# Nanobody mutations against a DUF2283 protein

The target is a DUF2283 domain-containing protein from a Verrucomicrobiota bacterium.

Target sequence: MKITYDPEVDAAYIYLTEQRGEVTTVKANENVFLDYGAADELVGIEILDASQVLGFDRAHPRITIDKALAVCAA

Starting nanobody, numbered sequentially along the chain: QVQLVEYGGGSVQAGGYLRLSCVASGSVSEIFSTGWYRQAPGKERELVASILRTGRTVYADSVKGRFTISRDNAKNTVYLQMNSLKPEDTAVYYCAAKLLDNFDIDYWGQGTQVTVSS

A model of the two together, with the target as the first chain:
């Protein structure tokens, strides 16, 4: 998972996969847009007004992953 | 790859108006944002206005209410309408784009001179 943030426009993008084919974008609300891949999997999330929506300081963006999920290969 | 070409720069009297155009070409699969930047002599380049793929716009405080950014997707063109121009708006104006596929790389046009005389 990769998270990018552009402080000049206060928008973030969350990449759920590194490689993406064509995507279909769905507006979830005024600040959240969802990108779906060809198999209807979520591949990305765009967040507008990201500092307000995600609750961080625009001048000092920080993310904490508390109790990181363990990925279990079956 | 994206190529950006600016049009519409020139000289105008204070209080006048200009409209800049930024025409994008090349393999433009997913533009995250297209923006206008300016650099006056001896100054750092600064953001003037940006329009995101979602339609959200962002303006520098110094141009709010005077400048308007818009996009025509059929022409792959982003416009900057500059009204009520002031001598301090004199600068080279650059179009820049950021792509989702490579967020760390910005693509830039060559720039167009805007001169506002008092």
């Amino acid at each position: 998972m990769k998270i990018t943030y552009d402080p000049e426009v206060d928008a973030a993008y969350i990449y759920l996969t590194e490689q993406r084919g064509e995507v279909t974008t769905v507006k979830a609300n005024e600040n959240v847009f969802l990108d779906y891949g060809a198999a209807d999997e979520l591949v990305g999330i765009e967040i507008l007004d990201a500092s307000q929506v995600l609750g961080f300081d625009r001048a000092h963006p920080r993310i904490t992953i508390d109790k990181a999920l363990a990925v279990c290969a079956a | 790859q994206v190529q950006l070409v600016e049009y519409g720069g020139g000289s105008v009297q204070a209080g006048g108006y200009l409209r800049l155009s930024c025409v994008a070409s090349g393999s433009v699969s997913e533009i995250f944002s297209t923006g206008w930047y300016r650099q006056a002599p001896g100054k750092e380049r600064e953001l003037v206005a940006s329009i995101l793929r979602t339609g959200r716009t962002v303006y520098a405080d110094s141009v709010k209410g005077r400048f308007t950014i818009s996009r025509d997707n059929a022409k792959n063109t982003v416009y900057l309408q500059m009204n009520s121009l002031k001598p301090e708006d004199t600068a080279v104006y650059y179009c820049a784009a950021k792509l989702l596929d490579n967020f760390d790389i910005d693509y830039w046009g060559q720039g167009t001179q805007v001169t506002v005389s008092s």

All structures and binding changes here are computer predictions, not laboratory measurements.

## CDR3 and CDR2 contacts

What does asparagine in place of the nanobody's Phe103 do?

It is expected to hurt. In the parent, the best design so far, this CDR3 ring lies against the target's Thr4 and Asp6. With asparagine the complex cannot be placed reliably, perhaps because a small polar amide replaces hydrophobic cover.

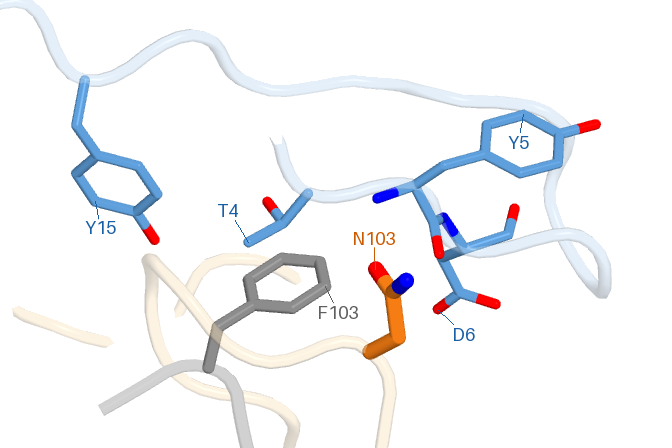
Asparagine in place of Phe103, laid onto the parent's pose near target Thr4 and Asp6, with the old side chain gray, the new one orange and target residues blue. These views use one predicted model apiece and draw its polar contacts as dashes; the text counts only contacts that most of the models share.

And glycine in place of Ser50, in CDR2?

This ranks far lower, and the binding arrangement becomes uncertain. The serine only grazes target Val9, too little to explain the loss; it may help shape the nanobody itself.

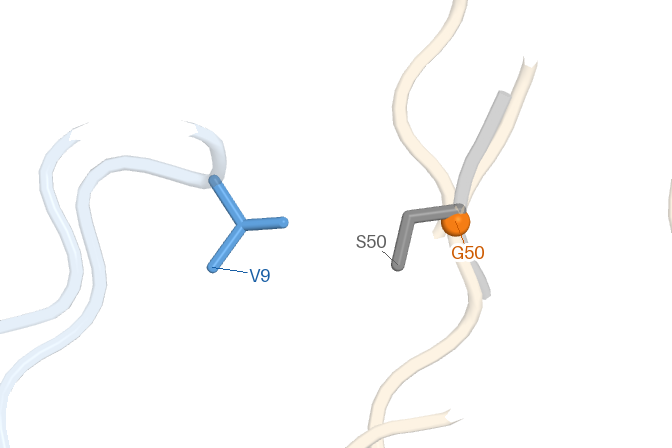
Glycine in place of Ser50, near target Val9.

How does lysine in place of Arg56 fare?

It scores below the parent. This CDR2 arginine hydrogen-bonds to the backbone of target Glu30, rests on Leu48 and forms a salt bridge with Asp49. Lysine keeps the charge but gives no dependable pose, suggesting that arginine's broad, flat guanidinium group matters too.

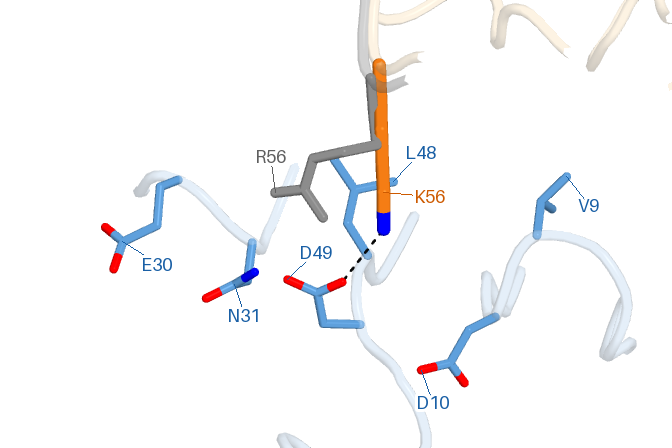
Lysine in place of Arg56, near target Glu30, Leu48 and Asp49.

What about tyrosine in place of Arg53?

The mutation is computed to be highly unfavorable. Arg53, also in CDR2, hydrogen-bonds to target Thr25 and pairs with the acidic Asp35 and Glu46. Neutral tyrosine cannot form salt bridges, which may be why the model finds no convincing placement.

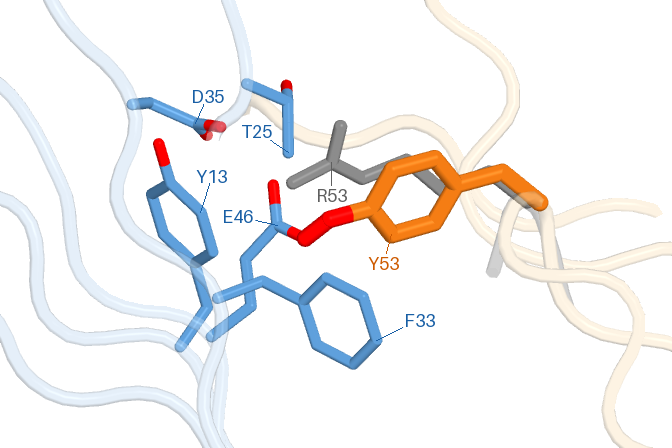
Tyrosine in place of Arg53, near target Thr25, Asp35 and Glu46.

What follows from glutamate in place of Asp104?

The ranking hardly moves, and the parent stays. The CDR3 aspartate just brushes target Lys2, and glutamate makes no consistent contact, so this position seems peripheral.

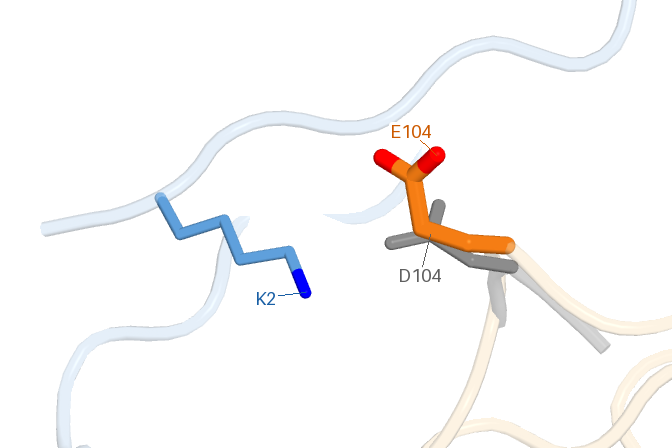
Glutamate in place of Asp104, near target Lys2.

## CDR2 near target Val9 and Phe33

What happens with phenylalanine in place of Leu52?

The design is much less likely to bind, by the model. Leucine sits against Val9 in a target loop, whereas phenylalanine leaves the pose unresolved. The ring is hydrophobic too, but its shape may not fit.

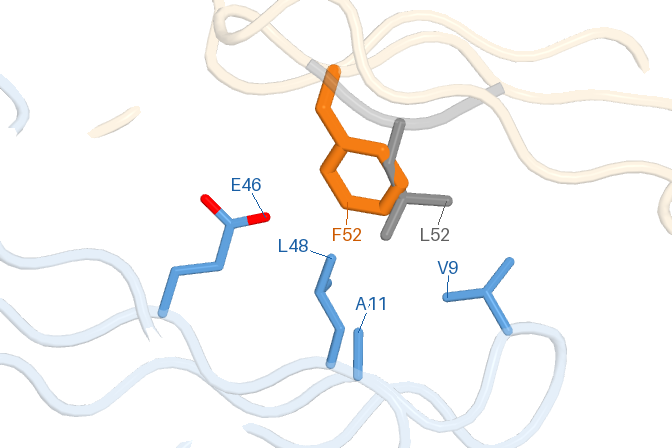
Phenylalanine in place of Leu52, near target Val9, Ala11, Glu46 and Leu48.

How does valine in place of Thr54 compare?

It ranks higher and becomes the parent. Threonine leans on target Phe33; valine keeps that contact and adds Glu46 and Leu48. Exchanging a hydroxyl for a methyl group preserves the branched shape and probably suits this largely hydrophobic patch.

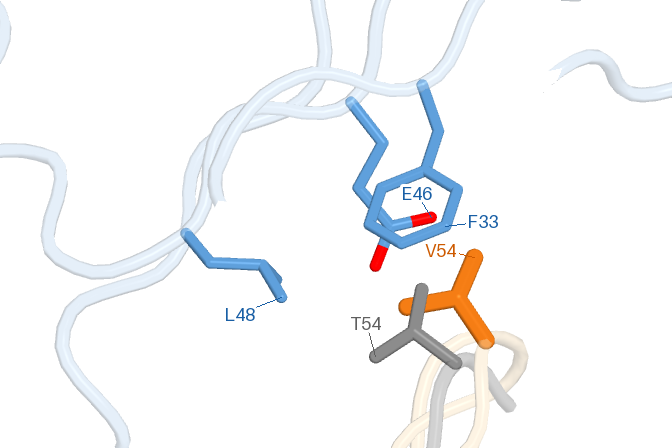
Valine in place of Thr54, near target Phe33, Glu46 and Leu48.

And isoleucine in place of Leu52?

This scores far below the parent, with no trustworthy pose. Isoleucine matches leucine in size but branches closer to the backbone, so the fit against target Val9 appears to depend on exact shape.

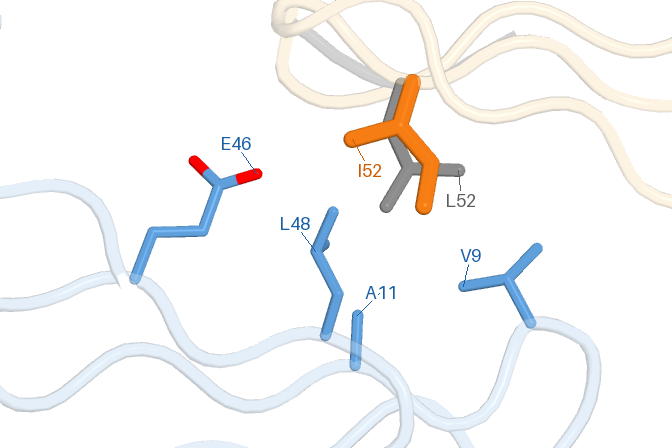
Isoleucine in place of Leu52, near target Val9, Ala11, Glu46 and Leu48.

## CDR1 and the target's acidic residues

What does arginine in place of the nanobody's Ser33 do?

It is expected to help, and it joins Val54 in the parent. Serine scarcely reaches target Asp6. Arginine forms salt bridges with Asp6 and Glu8 and lies against Val9, so its length and positive charge seem well matched to this acidic stretch.

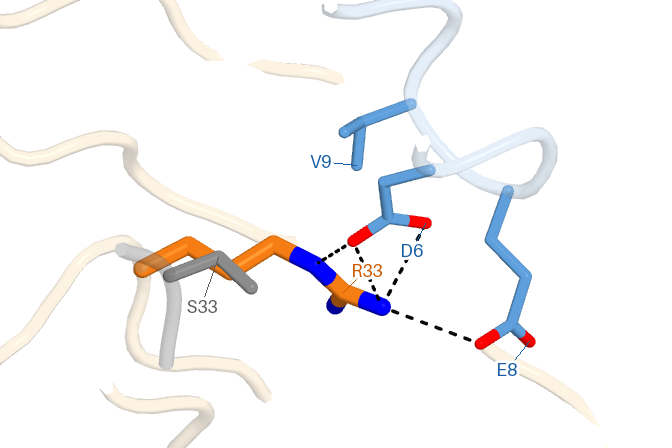
Arginine in place of Ser33, near target Asp6, Glu8 and Val9.

Next door, what about aspartate in place of Phe32?

The design ranks far lower. The ring covers target Asp6, Ala11 and Glu46, while aspartate gives up that packing and brings a negative charge close to Glu46, probably repelling it. The nanobody's Arg33 trades its salt bridge with Glu8 for one with Glu46 and settles against Asp6. Its Val54 loses touch with Glu46, and its Phe103 with Asp6.

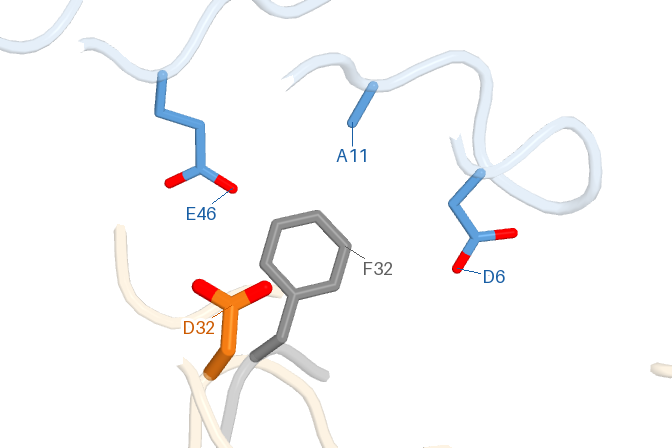
Aspartate in place of Phe32, near target Asp6, Ala11 and Glu46.

## Target Tyr13 and the Glu8–Val9 loop

How does alanine in place of Leu100 fare?

It is computed to be unfavorable. This CDR3 leucine rests on target Tyr13 and makes a backbone hydrogen bond to Tyr15; alanine keeps only a faint touch on Tyr15. The nanobody's Phe32 now meets Tyr13, while its Val54 parts from Glu46. A methyl group is probably too small to hold the loop here.

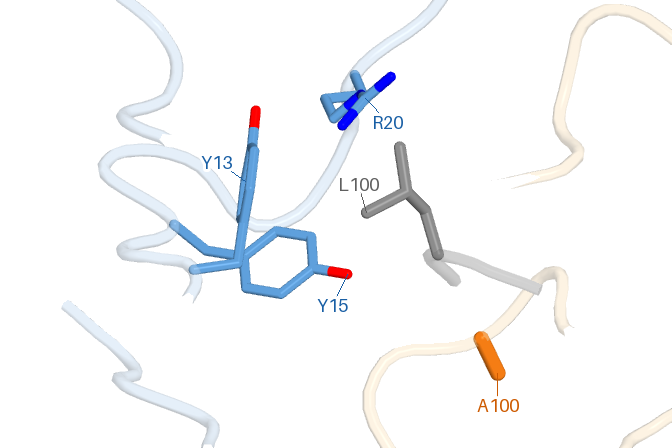
Alanine in place of Leu100, near target Tyr13, Tyr15 and Arg20.

What comes of glutamate in place of Ser50?

By the model, binding becomes much less likely. Glutamate presses on target Val9, which serine only skims, but carries its charge close to Glu8, and the nanobody's Lys98 loses contact with Asp6. Repulsion is a plausible cause, though the glycine round suggests that serine also contributes something of its own.

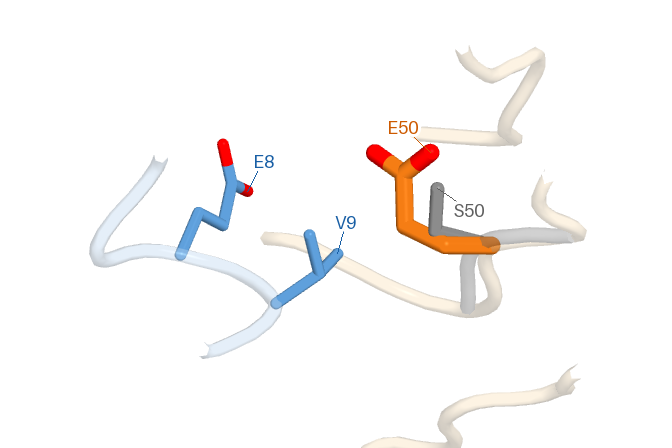
Glutamate in place of Ser50, near target Glu8 and Val9.

And tyrosine in place of Arg33?

This is expected to hurt badly. Tyrosine hydrogen-bonds to target Asp6 and lies against Asp6 and Val9, but the salt bridges to Asp6 and Glu8 disappear, as does the contact of the nanobody's Lys98 with Asp6. A neutral ring seems a poor substitute for positive charge here.

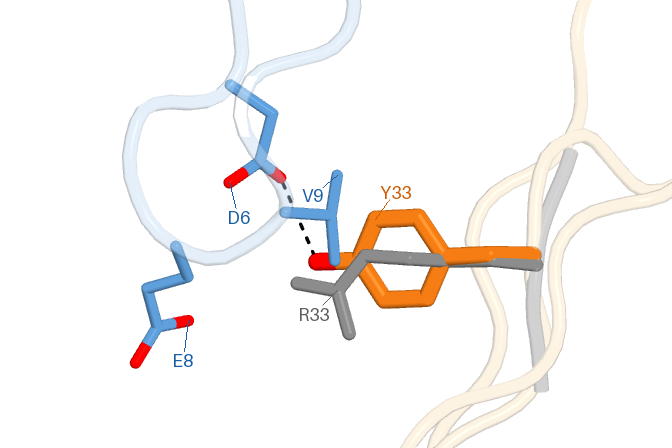
Tyrosine in place of Arg33, near target Asp6, Glu8 and Val9.

## Side chains across the CDRs

What happens with serine in place of Val54?

It scores far below the parent. Serine still touches target Phe33 but lets go of Glu46 and Leu48, and the nanobody's Lys98 comes away from Asp6. The order of valine, then threonine, then serine suggests that this patch rewards nonpolar bulk.

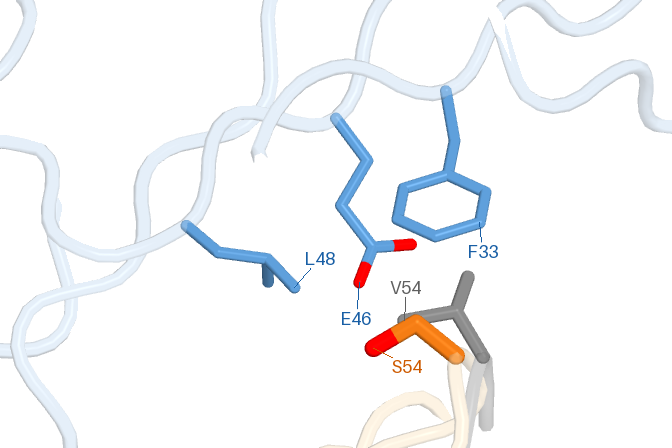
Serine in place of Val54, near target Phe33, Glu46 and Leu48.

How does methionine in place of Phe103 compare?

It is computed to be favorable and is carried forward with Val54 and Arg33. Methionine keeps the contact with target Thr4 and drops the one with Asp6, so the contacts alone do not explain the gain. Set beside asparagine, it suggests that the position needs a hydrophobic side chain, though not necessarily a ring.

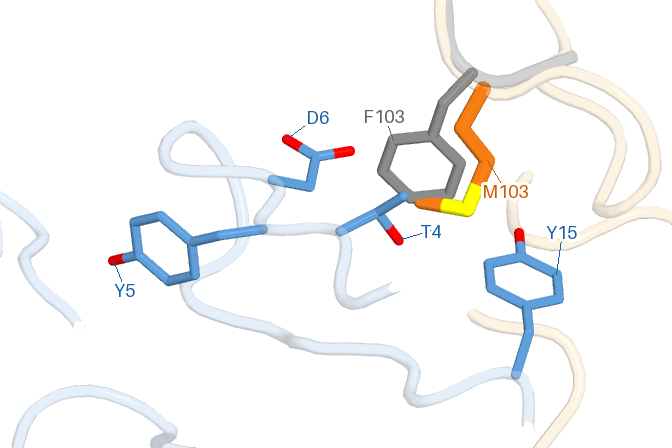
Methionine in place of Phe103, near target Thr4 and Asp6.

What about leucine in place of Arg33?

The design ranks lower. Leucine retains the packing against target Val9 but cannot pair with Asp6 or Glu8. The nanobody's framework Leu47 gains contact with Glu8, while its Arg56 loses the hydrogen bond to the backbone of target Glu30. As with tyrosine, the missing charge probably accounts for some of the drop.

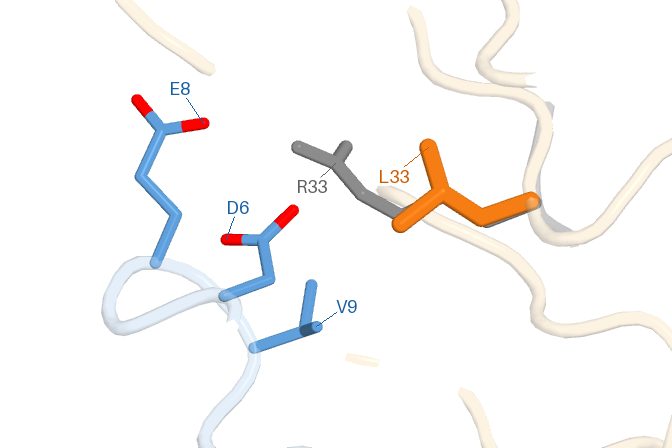
Leucine in place of Arg33, near target Asp6, Glu8 and Val9.

What does isoleucine in place of Leu100 do?

It scores about level with the parent, which keeps leucine. Isoleucine preserves the contact with target Tyr13 and the backbone hydrogen bond, and also leans on Tyr15 and Arg20. The nanobody's Glu30 gains a salt bridge with Arg20. These additions bring no clear predicted benefit, and either branched side chain seems large enough.

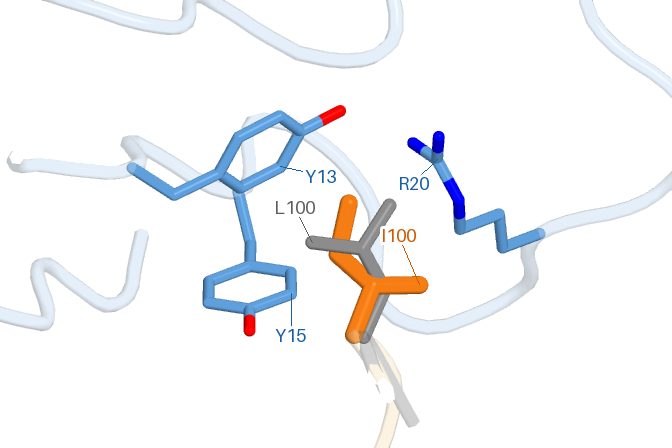
Isoleucine in place of Leu100, near target Tyr13, Tyr15 and Arg20.

And tyrosine in place of Leu52?

This is computed to be strongly unfavorable, and the model cannot settle on an arrangement. Like phenylalanine and isoleucine, tyrosine presumably fails to reproduce leucine's fit against target Val9.

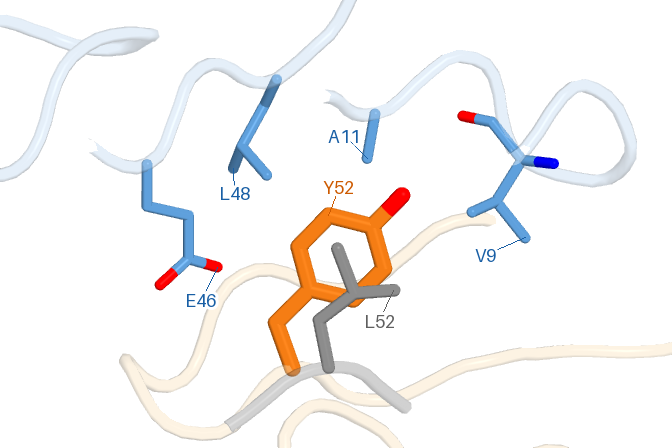
Tyrosine in place of Leu52, near target Val9, Ala11, Glu46 and Leu48.

## What the target asks of a binder

The best design carries valine in place of Thr54, arginine in place of Ser33 and methionine in place of Phe103. It ranks far above the starting nanobody, and its interface is predicted with confidence.

Final sequence: QVQLVEYGGGSVQAGGYLRLSCVASGSVSEIFRTGWYRQAPGKERELVASILRVGRTVYADSVKGRFTISRDNAKNTVYLQMNSLKPEDTAVYYCAAKLLDNMDIDYWGQGTQVTVSS

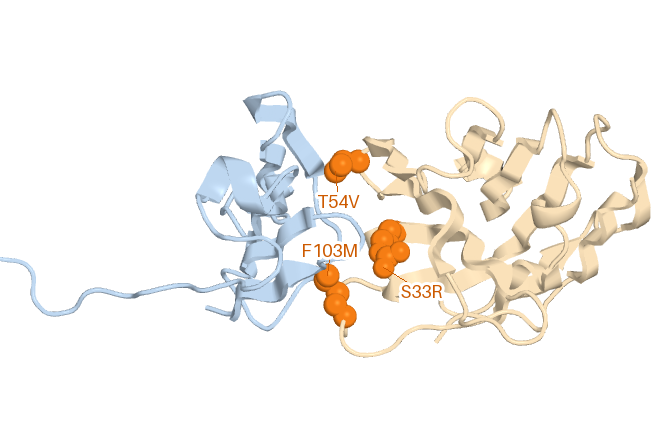
The whole final complex, with the target pale blue, the nanobody pale orange and side chains that differ from the start as orange spheres.

The predictions favor arginines facing the target's acidic residues: the nanobody's Arg33 with Asp6 and Glu8, Arg53 with Asp35 and Glu46, and Arg56 with Asp49. At position 56, even lysine falls short.

They also favor well-fitted hydrophobic side chains: the nanobody's Phe32 over Asp6 and Glu46, Leu52 on Val9, Val54 on Phe33 and Leu48, leucine or isoleucine at position 100 on Tyr13, and Met103 on Thr4. Its Tyr37 and Val58 also meet the target's Glu8–Val9 loop, but no round tests them.

By the model, a binder should keep Ser50 and Leu52 and avoid negative charge near target Glu8 or Glu46, neutral replacements for Arg33 or Arg53, and small or polar side chains at positions 54, 100 and 103.